# Nanobody replacements at the interface with a peptidoglycan-recognition protein

The target was peptidoglycan-recognition protein SD-like isoform X3 from *Macrosteles quadrilineatus*.

Target sequence: MPQQKIPPEVNVISRTEWGALPPRGDVEPVTHPLEKVFITMDTASHPCYDKETCLGIVADLQKRHMTNDGAPDIRYNFLVGGDGNVYEGRGWHQKPQLAKEEKYFEDKSLDIAYIGTYEEDEEHLPVWELADVVYALMRDGERMNYLIFNEKHFTIQ

Starting nanobody, numbered sequentially rather than by an antibody scheme: QVQLVESGGGSVQAGGSLRLSCAASGSTSSIKAMGWFRQAPGKEREGVAALTVKGGRTYYADSVKGRFTVSLDNAKNTVYLQMNSLKPEDTALYYCAATTGYLFISRTGGFFSYWGQGTQVTVSA

In silico complex, binder last:
């Protein structure tokens, strides 16, 4: 297996920058390092290909999760747009709110959401914008001892 | 487990062509994308070309667009890289790689879990 250089640190668009509301209740913390990563395609949104559109979607998702789902905050730890940006959700230190079927894993998981869904045969898949950025985020977490990075330990929801 | 075996490397003069092959075996039903990466001495590994298994979408580095073609023979579980109009700067060790997610085709190879041994391509001026 060929040697690969560790990618540079990723910049995350902060909660302040996308206009996050304060959480409506306590979000439980996690103990590091996390052992599992979920890659979730958010079905309640649509793909976005520029920062301004993605910012609006993230803000709307937070409101919907808090209003409709009874969640104390946006459900994901991080979100990734087709614009190539990472958006801070609950961040590195708080439990995600996973689907009911995966609730057992909340204590030990990071949940990274793609904004919207992408079909396998779609004409334009932003693979560079998604894969490179998610990889960089996970390596950054490994560098900071927030997660155990294993390229085979992720689930697409 | 998935094994990848490359072949087809060699030496050629500038302007020439080579075709690389990568045969996949083992638990290949889990593979969603395959690709080719290269690394020259003193340089970082870079993605050259990749494709999704379902849908057949192809991706190329800017430096090889129009010269290289990636393709898949599903019946043989074999991915090919046809390299035309070769230049000395294409000289590198070429690796075949595979990933289990169609959205995980990274330019660095980061989410590629299976790798071949590499095959050398040398292009003389």
């Amino acid at each position: 297996m060929p040697q690969q250089k560790i990618p540079p640190e990723v910049n995350v668009i902060s909660r302040t920058e996308w206009g996050a509301l304060p959480p409506r209740g306590d979000v439980e913390p996690v103990t590091h390092p996390l052992e599992k990563v979920f890659i979730t395609m958010d079905t309640a949104s649509h793909p976005c290909y520029d920062k301004e559109t993605c910012l609006g979607i993230v803000a709307d998702l937070q409101k919907r999760h808090m209003t409709n789902d009874g969640a104390p905050d946006i459900r994901y730890n991080f979100l990734v747009g087709g614009d190539g940006n990472v958006y801070e959700g609950r961040g590195w230190h708080q439990k995600p709110q996973l689907a009911k079927e995966e609730k057992y894993f909340e204590d030990k998981s990071l949940d990274i959401a793609y904004i919207g869904t992408y079909e396998e045969d779609e004409e334009h898949l932003p693979v560079w914008e998604l894969a490179d950025v998610v990889y960089a985020l996970m390596r950054d977490g490994e560098r900071m001892n927030y997660l155990i990075f294993n390229e085979k330990h992720f689930t697409i929801q | 487990q998935v094994q990848l075996v490359e072949s087809g490397g060699g030496s050629v003069q500038a302007g020439g062509s080579l075709r690389l092959s990568c045969a996949a075996s083992g638990s290949t039903s889990s593979i969603k994308a395959m690709g080719w990466f290269r690394q020259a001495p003193g340089k970082e590994r870079e993605g050259v070309a990749a494709l999704t298994v379902k849908g057949g979408r192809t991706y190329y580095a800017d430096s090889v667009k129009g010269r290289f073609t990636v393709s898949l023979d599903n019946a043989k579980n074999t991915v090919y890289l046809q390299m035309n109009s070769l230049k000395p700067e294409d000289t590198a060790l070429y690796y075949c790689a595979a990933t289990t997610g169609y959205l995980f085709i990274s330019r660095t190879g980061g989410f590629f879990s299976y790798w071949g041994q590499g095959t050398q391509v040398t292009v003389s001026a």

All structures and outcomes were computed, not measured, with each effect drawn from a comparison of predicted interfaces.

## CDR3 along the target helix and strands

Round 1 combined p.Thr99Ile, p.Arg107Lys and p.Thr108Ser in the binder's CDR3 loop, and ranked lower than the starting design. The salt bridge from position 107 moved from target Asp132 to Glu129, Ser108 hydrogen-bonded to target Asp132, and position 99 still made no lasting contact. The nanobody shifted and lost CDR2 contacts with target Glu120, Glu122 and Val127, which may have outweighed the gains.

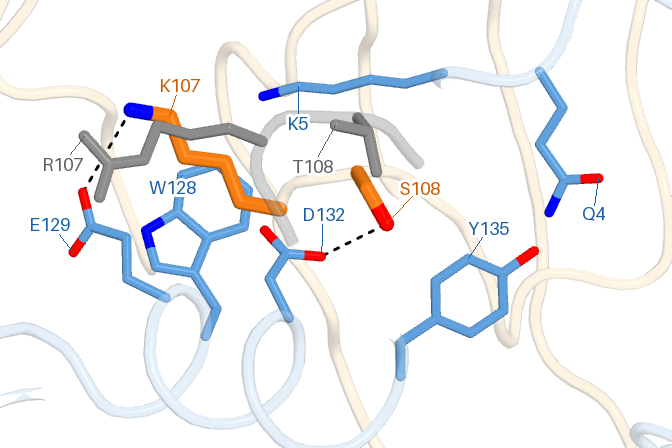
Binder p.Arg107Lys and p.Thr108Ser near target Trp128, Glu129 and Asp132, with old side chains gray, new ones orange and target residues blue. These views use one predicted model apiece and draw its polar contacts as dashes; the discussion ignores those that don't recur across predictions.

In round 2, p.Tyr102Glu with p.Phe111Val greatly reduced predicted binding, and no reliable placement emerged. Binder Phe111 had rested against target Ala131, Val134, Tyr135, Met138 and Phe154, a hydrophobic patch that valine may be too small to cover. Glutamate at 102 also risked repulsion from target Glu119 and Glu120.

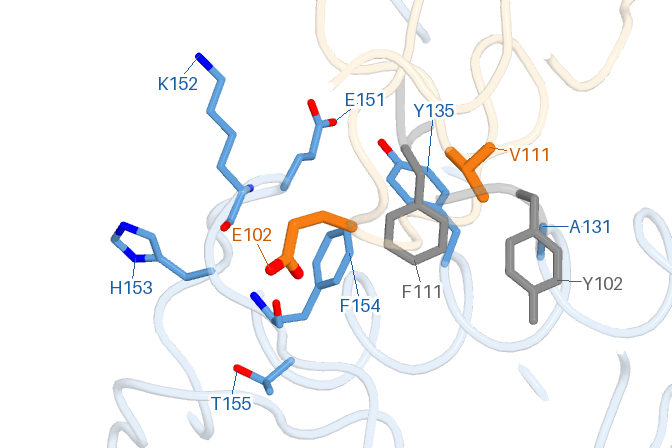
Binder p.Phe111Val and p.Tyr102Glu, overlaid on the earlier pose, with target Tyr135, Glu151 and Phe154.

Round 3 introduced p.Ile105Val, p.Ser106Glu and p.Phe111Leu, a set computed to be strongly unfavorable. The binding geometry became uncertain. Possible causes were smaller hydrophobic side chains against target Val127 and the Tyr135 patch, or a charge where serine had met target Ala131.

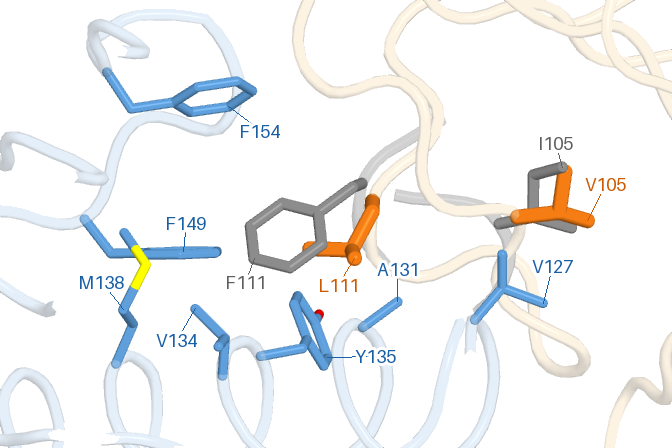
Binder p.Phe111Leu and p.Ile105Val, overlaid on the earlier pose, with target Val127, Tyr135 and Phe154.

With p.Ser106Arg and p.Tyr114Val, round 4 ranked far lower and could not be placed with confidence. Binder Tyr114 had made no persistent contact, whereas Ser106 lay against target Ala131, where arginine may have lacked room.

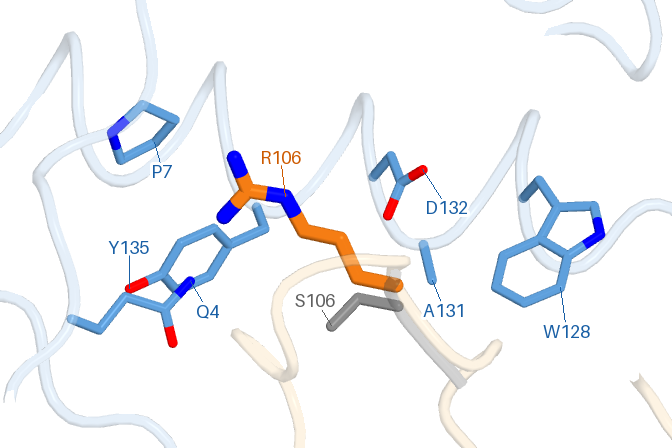
Binder p.Ser106Arg, overlaid on the earlier pose, with target Trp128, Ala131 and Asp132.

Round 5 brought together p.Tyr102Asn, p.Leu103Asp and p.Phe111Leu, and predicted binding was essentially unchanged. Position 103 gave up its packing against target Met41, Tyr114, Tyr118 and Leu125. In a shifted pose, however, Asn102 met target Phe154, Leu111 stayed against target Tyr135, and binder Phe104 reached target Ala131 and Val134, perhaps compensating. The variant was not retained.

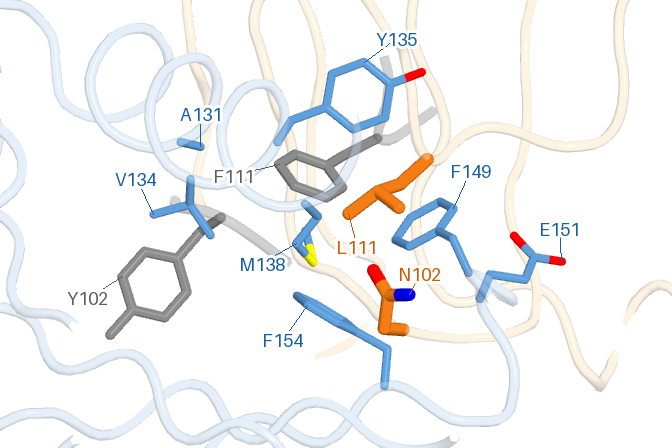
Binder p.Phe111Leu and p.Tyr102Asn with target Tyr135, Phe149 and Phe154.

Round 6 tested p.Leu103Phe, p.Phe112Tyr and p.Ser113Asn. Predicted affinity was much lower, with no dependable pose. Binder positions 112 and 113 had had little or no contact, so a rigid ring crowding leucine's site beside target Met41 and Tyr118 was one plausible cause.

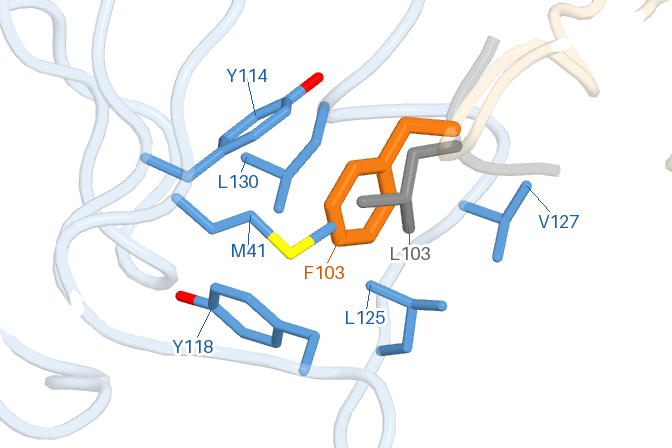
Binder p.Leu103Phe among target Met41, Tyr114, Tyr118 and Leu125.

The round 7 pair, p.Tyr59His in CDR2 and p.Gly110Arg, was expected to reduce affinity sharply and left the complex poorly defined. Binder Tyr59 had leaned on target Val127 and Trp128. Gly110 had grazed target Gln4 and Tyr135, in a space possibly too tight for arginine.

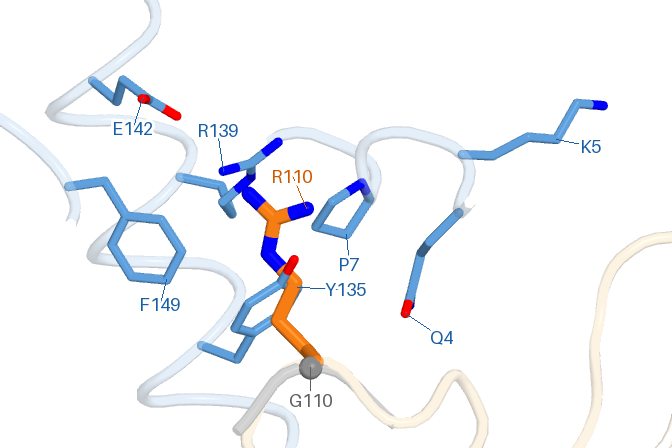
Binder p.Gly110Arg, overlaid on the earlier pose, with target Gln4, Tyr135 and Arg139.

In round 8, p.Phe104Leu with p.Thr108Ser improved predicted binding, replacing the starting design as the current lead. Leu104 lost contact with target Ile39 but kept the hydrophobic packing against Phe154 and Ile156. Ser108 hydrogen-bonded through both backbone and side chain to target Asp132, which threonine had only brushed. These bonds may explain the gain, although neither replacement was tested alone.

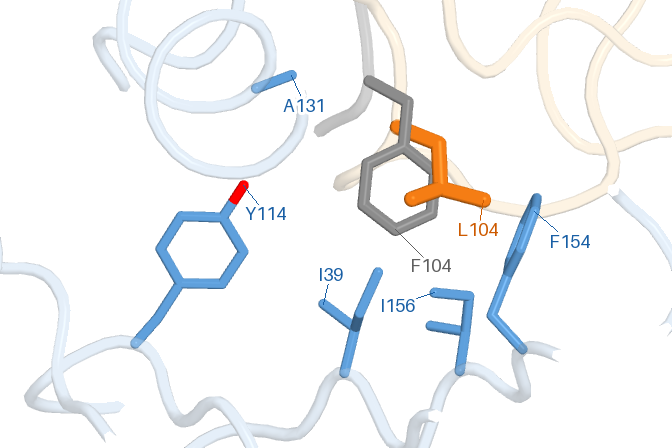
Binder p.Phe104Leu with target Ile39, Phe154 and Ile156.

## Around target Trp128 and Glu129

Round 9 added p.Ser106Gly and p.Arg107Lys, ranked higher and became the current lead. Gly106 only skimmed target Ala131 and Asp132, where serine had packed. Lys107 kept the backbone hydrogen bond with target Trp128, lost that to Asp132 and formed a salt bridge with Glu129. Glycine's flexibility may have helped the loop accommodate this charge pair.

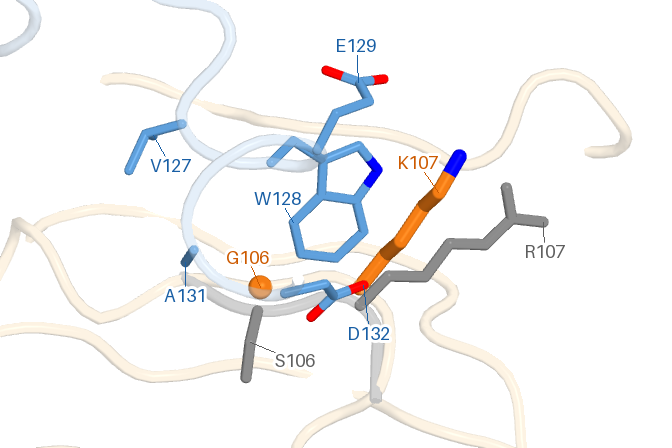
Binder p.Arg107Lys and p.Ser106Gly with target Trp128, Glu129, Ala131 and Asp132.

Round 10 comprised p.Tyr59His, p.Thr99Ile and p.Tyr102Asp, which together were expected to enhance affinity and were carried forward. His59 remained against target Trp128 and added a hydrogen bond to Glu120. Asp102 made only glancing contact, and Ile99 none that persisted. As the pose shifted, binder Thr100 hydrogen-bonded to target Glu151, and binder Leu103 left target Ile39 and Met41 to lie against Phe149, Glu151 and Phe154. The current lead now held every replacement from round 1, suggesting that their effect depended on the surrounding sequence.

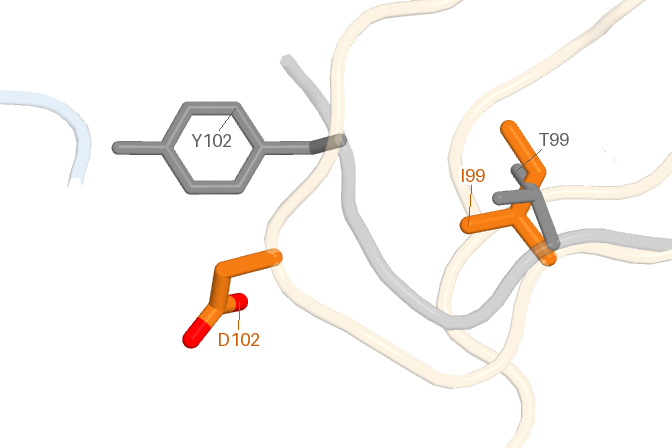
Binder p.Tyr102Asp and p.Thr99Ile, with the old binder overlaid on the new pose and no target residue near enough to draw.

## Between target Phe154 and the helix

In round 11, p.Asp102Leu and p.Gly106Leu were computed to be highly unfavorable, and no trustworthy pose remained. Both original residues had touched the target only lightly. Leucine may have crowded target Ala131 and Asp132 from position 106, or been left exposed to solvent at 102.

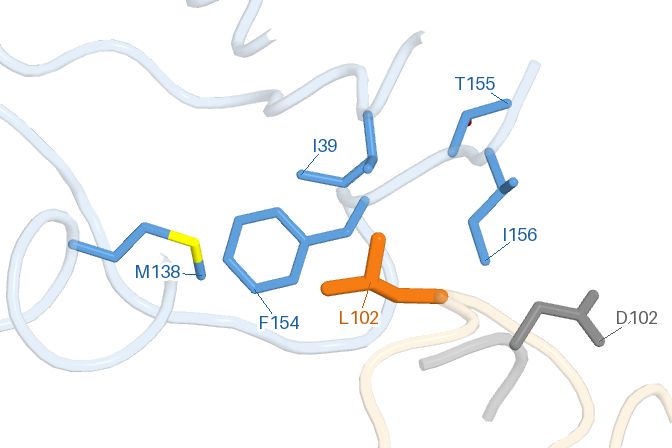
Binder p.Asp102Leu with target Phe154, Thr155 and Ile156.

Round 12 paired p.Asp102Ile with p.Leu103Phe and ranked far below the current lead, without a well-defined complex. Leu103 had fitted against target Phe149, Glu151 and Phe154, so shape may have mattered more there than added hydrophobic surface.

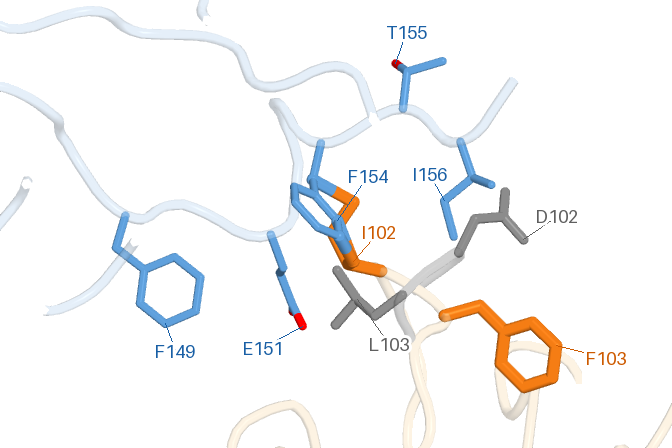
Binder p.Leu103Phe and p.Asp102Ile with target Phe149, Glu151 and Phe154.

After p.Gly106Tyr and p.Lys107Gln in round 13, predicted affinity was far lower and the placement doubtful. Neutral glutamine could not reproduce lysine's salt bridge with target Glu129, and tyrosine probably needed more space than the target helix allowed.

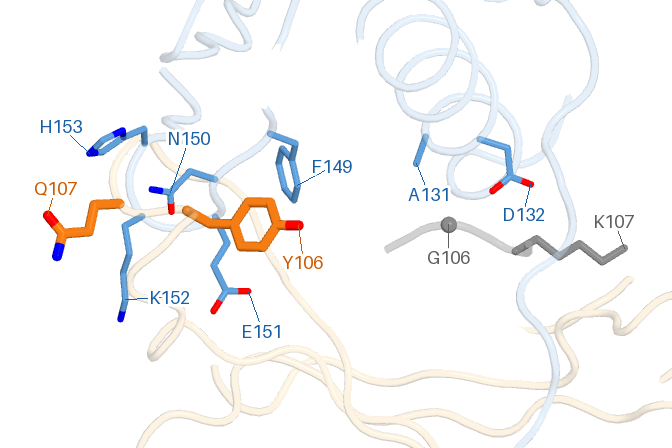
Binder p.Lys107Gln and p.Gly106Tyr, overlaid on the earlier pose, with target Ala131, Asp132, Phe149 and Glu151.

## CDR2 and CDR3 beside target Trp128

Round 14 introduced p.Ala50Tyr and p.Lys107Trp, and predicted binding was greatly reduced. Both aromatic residues contacted target Trp128, as their predecessors had. However, the salt bridge to target Glu129 disappeared, along with the hydrogen bond from the binder's Gly110 backbone to target Tyr135. The added bulk apparently did not make up for these polar contacts.

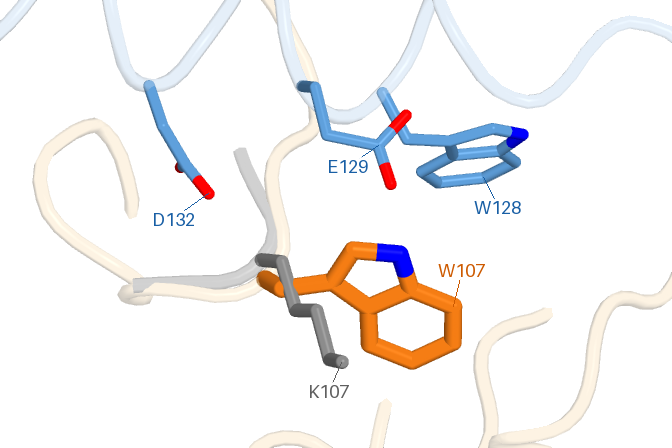
Binder p.Lys107Trp with target Trp128, Glu129 and Asp132.

Round 15, combining the reversion p.His59Tyr with p.Lys107Val, ranked much lower and yielded no credible pose. It removed both the histidine that bonded to target Glu120 and the charge that paired with target Glu129, probably spoiling the match to this acidic surface.

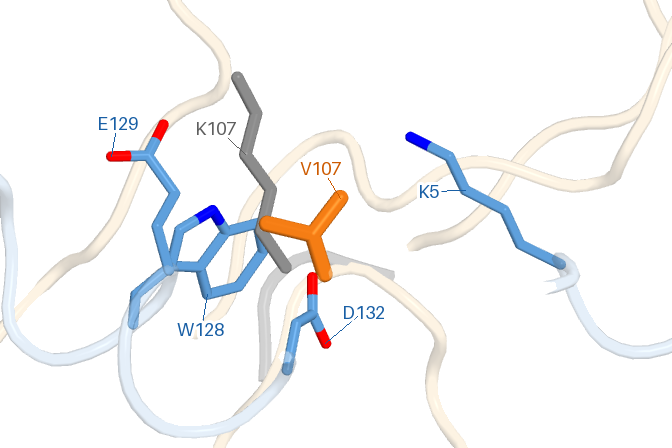
Binder p.Lys107Val with target Trp128, Glu129 and Asp132.

## The target Phe149 patch and acidic helix face

In round 16, p.Leu103Phe with p.Ser108Gly was expected to reduce affinity substantially. Although larger than leucine, Phe103 scarcely reached target Phe154 and Ile156, while Gly108 kept only the backbone bond to target Asp132. Hydrogen bonds from binder Thr100 and Gly110 were also lost, suggesting a disturbance along the loop.

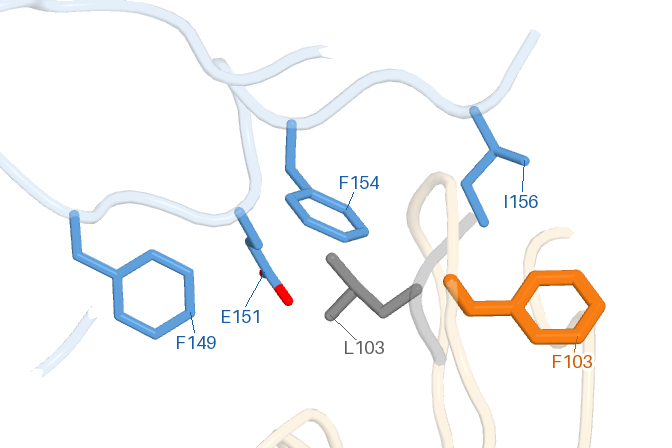
Binder p.Leu103Phe with target Phe149, Glu151, Phe154 and Ile156.

Round 17 tested p.Lys107Arg and p.Phe111Leu. Predicted binding was severely reduced, and the pose was unresolved. Arginine preserved the charge, but leucine may have covered target Tyr135, Met138, Phe149 and Phe154 less fully than the ring. Because Leu111 had been tolerated in round 5, any such cost appeared to depend on context.

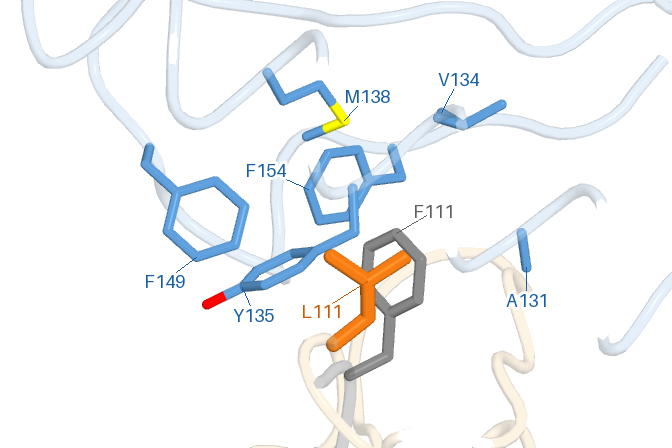
Binder p.Phe111Leu with target Tyr135, Met138, Phe149 and Phe154.

With p.Leu103Ile and p.Lys107Arg, round 18 ranked far lower. Arg107 retained the salt bridge with target Glu129 but no longer packed against it. Ile103 kept target Phe154 while losing Phe149 and Glu151, and binder Thr100 and Gly110 again lost their hydrogen bonds. Conserving charge and hydrophobicity seemed insufficient when side-chain shape changed.

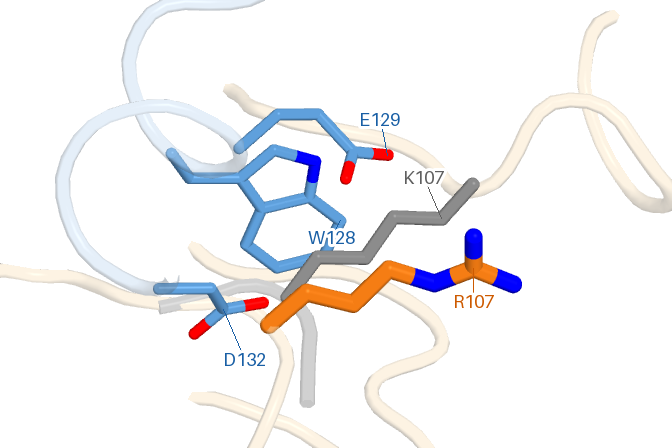
Binder p.Lys107Arg with target Trp128, Glu129 and Asp132.

## The whole interface

The round 10 design was the overall best, ranking far higher than the start with a confidently predicted interface. It carried p.Tyr59His, p.Thr99Ile, p.Tyr102Asp, p.Phe104Leu, p.Ser106Gly, p.Arg107Lys and p.Thr108Ser.

Final nanobody: QVQLVESGGGSVQAGGSLRLSCAASGSTSSIKAMGWFRQAPGKEREGVAALTVKGGRTHYADSVKGRFTVSLDNAKNTVYLQMNSLKPEDTALYYCAAITGDLLIGKSGGFFSYWGQGTQVTVSA

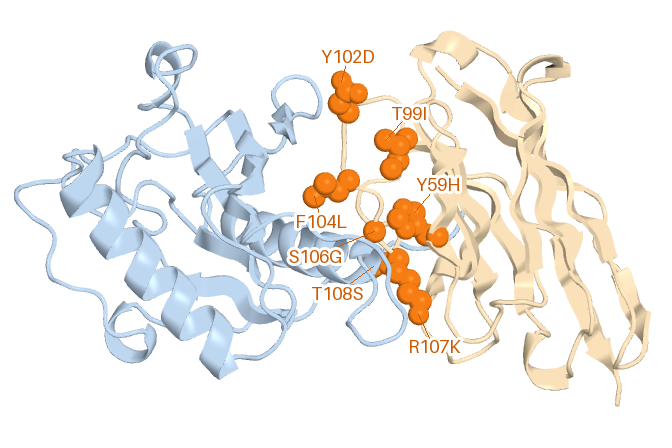
The final complex, with the target pale blue, the binder pale orange and side chains that differ from the start as orange spheres.

The predictions favored a CDR3 that combined fitted hydrophobic packing with polar partners for the target's acidic residues, although replacements always came in groups and individual contributions remained inferences. Binder Leu103, Leu104 and Phe111 covered the surface formed by target Ala131, Val134, Tyr135, Met138, Phe149, Phe154 and Ile156. A positive lysine at binder position 107 paired with target Glu129, while polar Ser108, Thr100 and His59 hydrogen-bonded to target Asp132, Glu151 and Glu120, respectively. Glycine suited binder positions 106 and 110 beside the helix, and framework Glu44, Tyr95 and Trp115 held the target's N-terminal segment.

The predictions disfavored combinations that put large side chains at binder positions 106 or 110, phenylalanine or isoleucine at 103, or aliphatic residues at 102. They also weighed against exchanging Lys107 once it was established and, in most settings, against shrinking Phe111.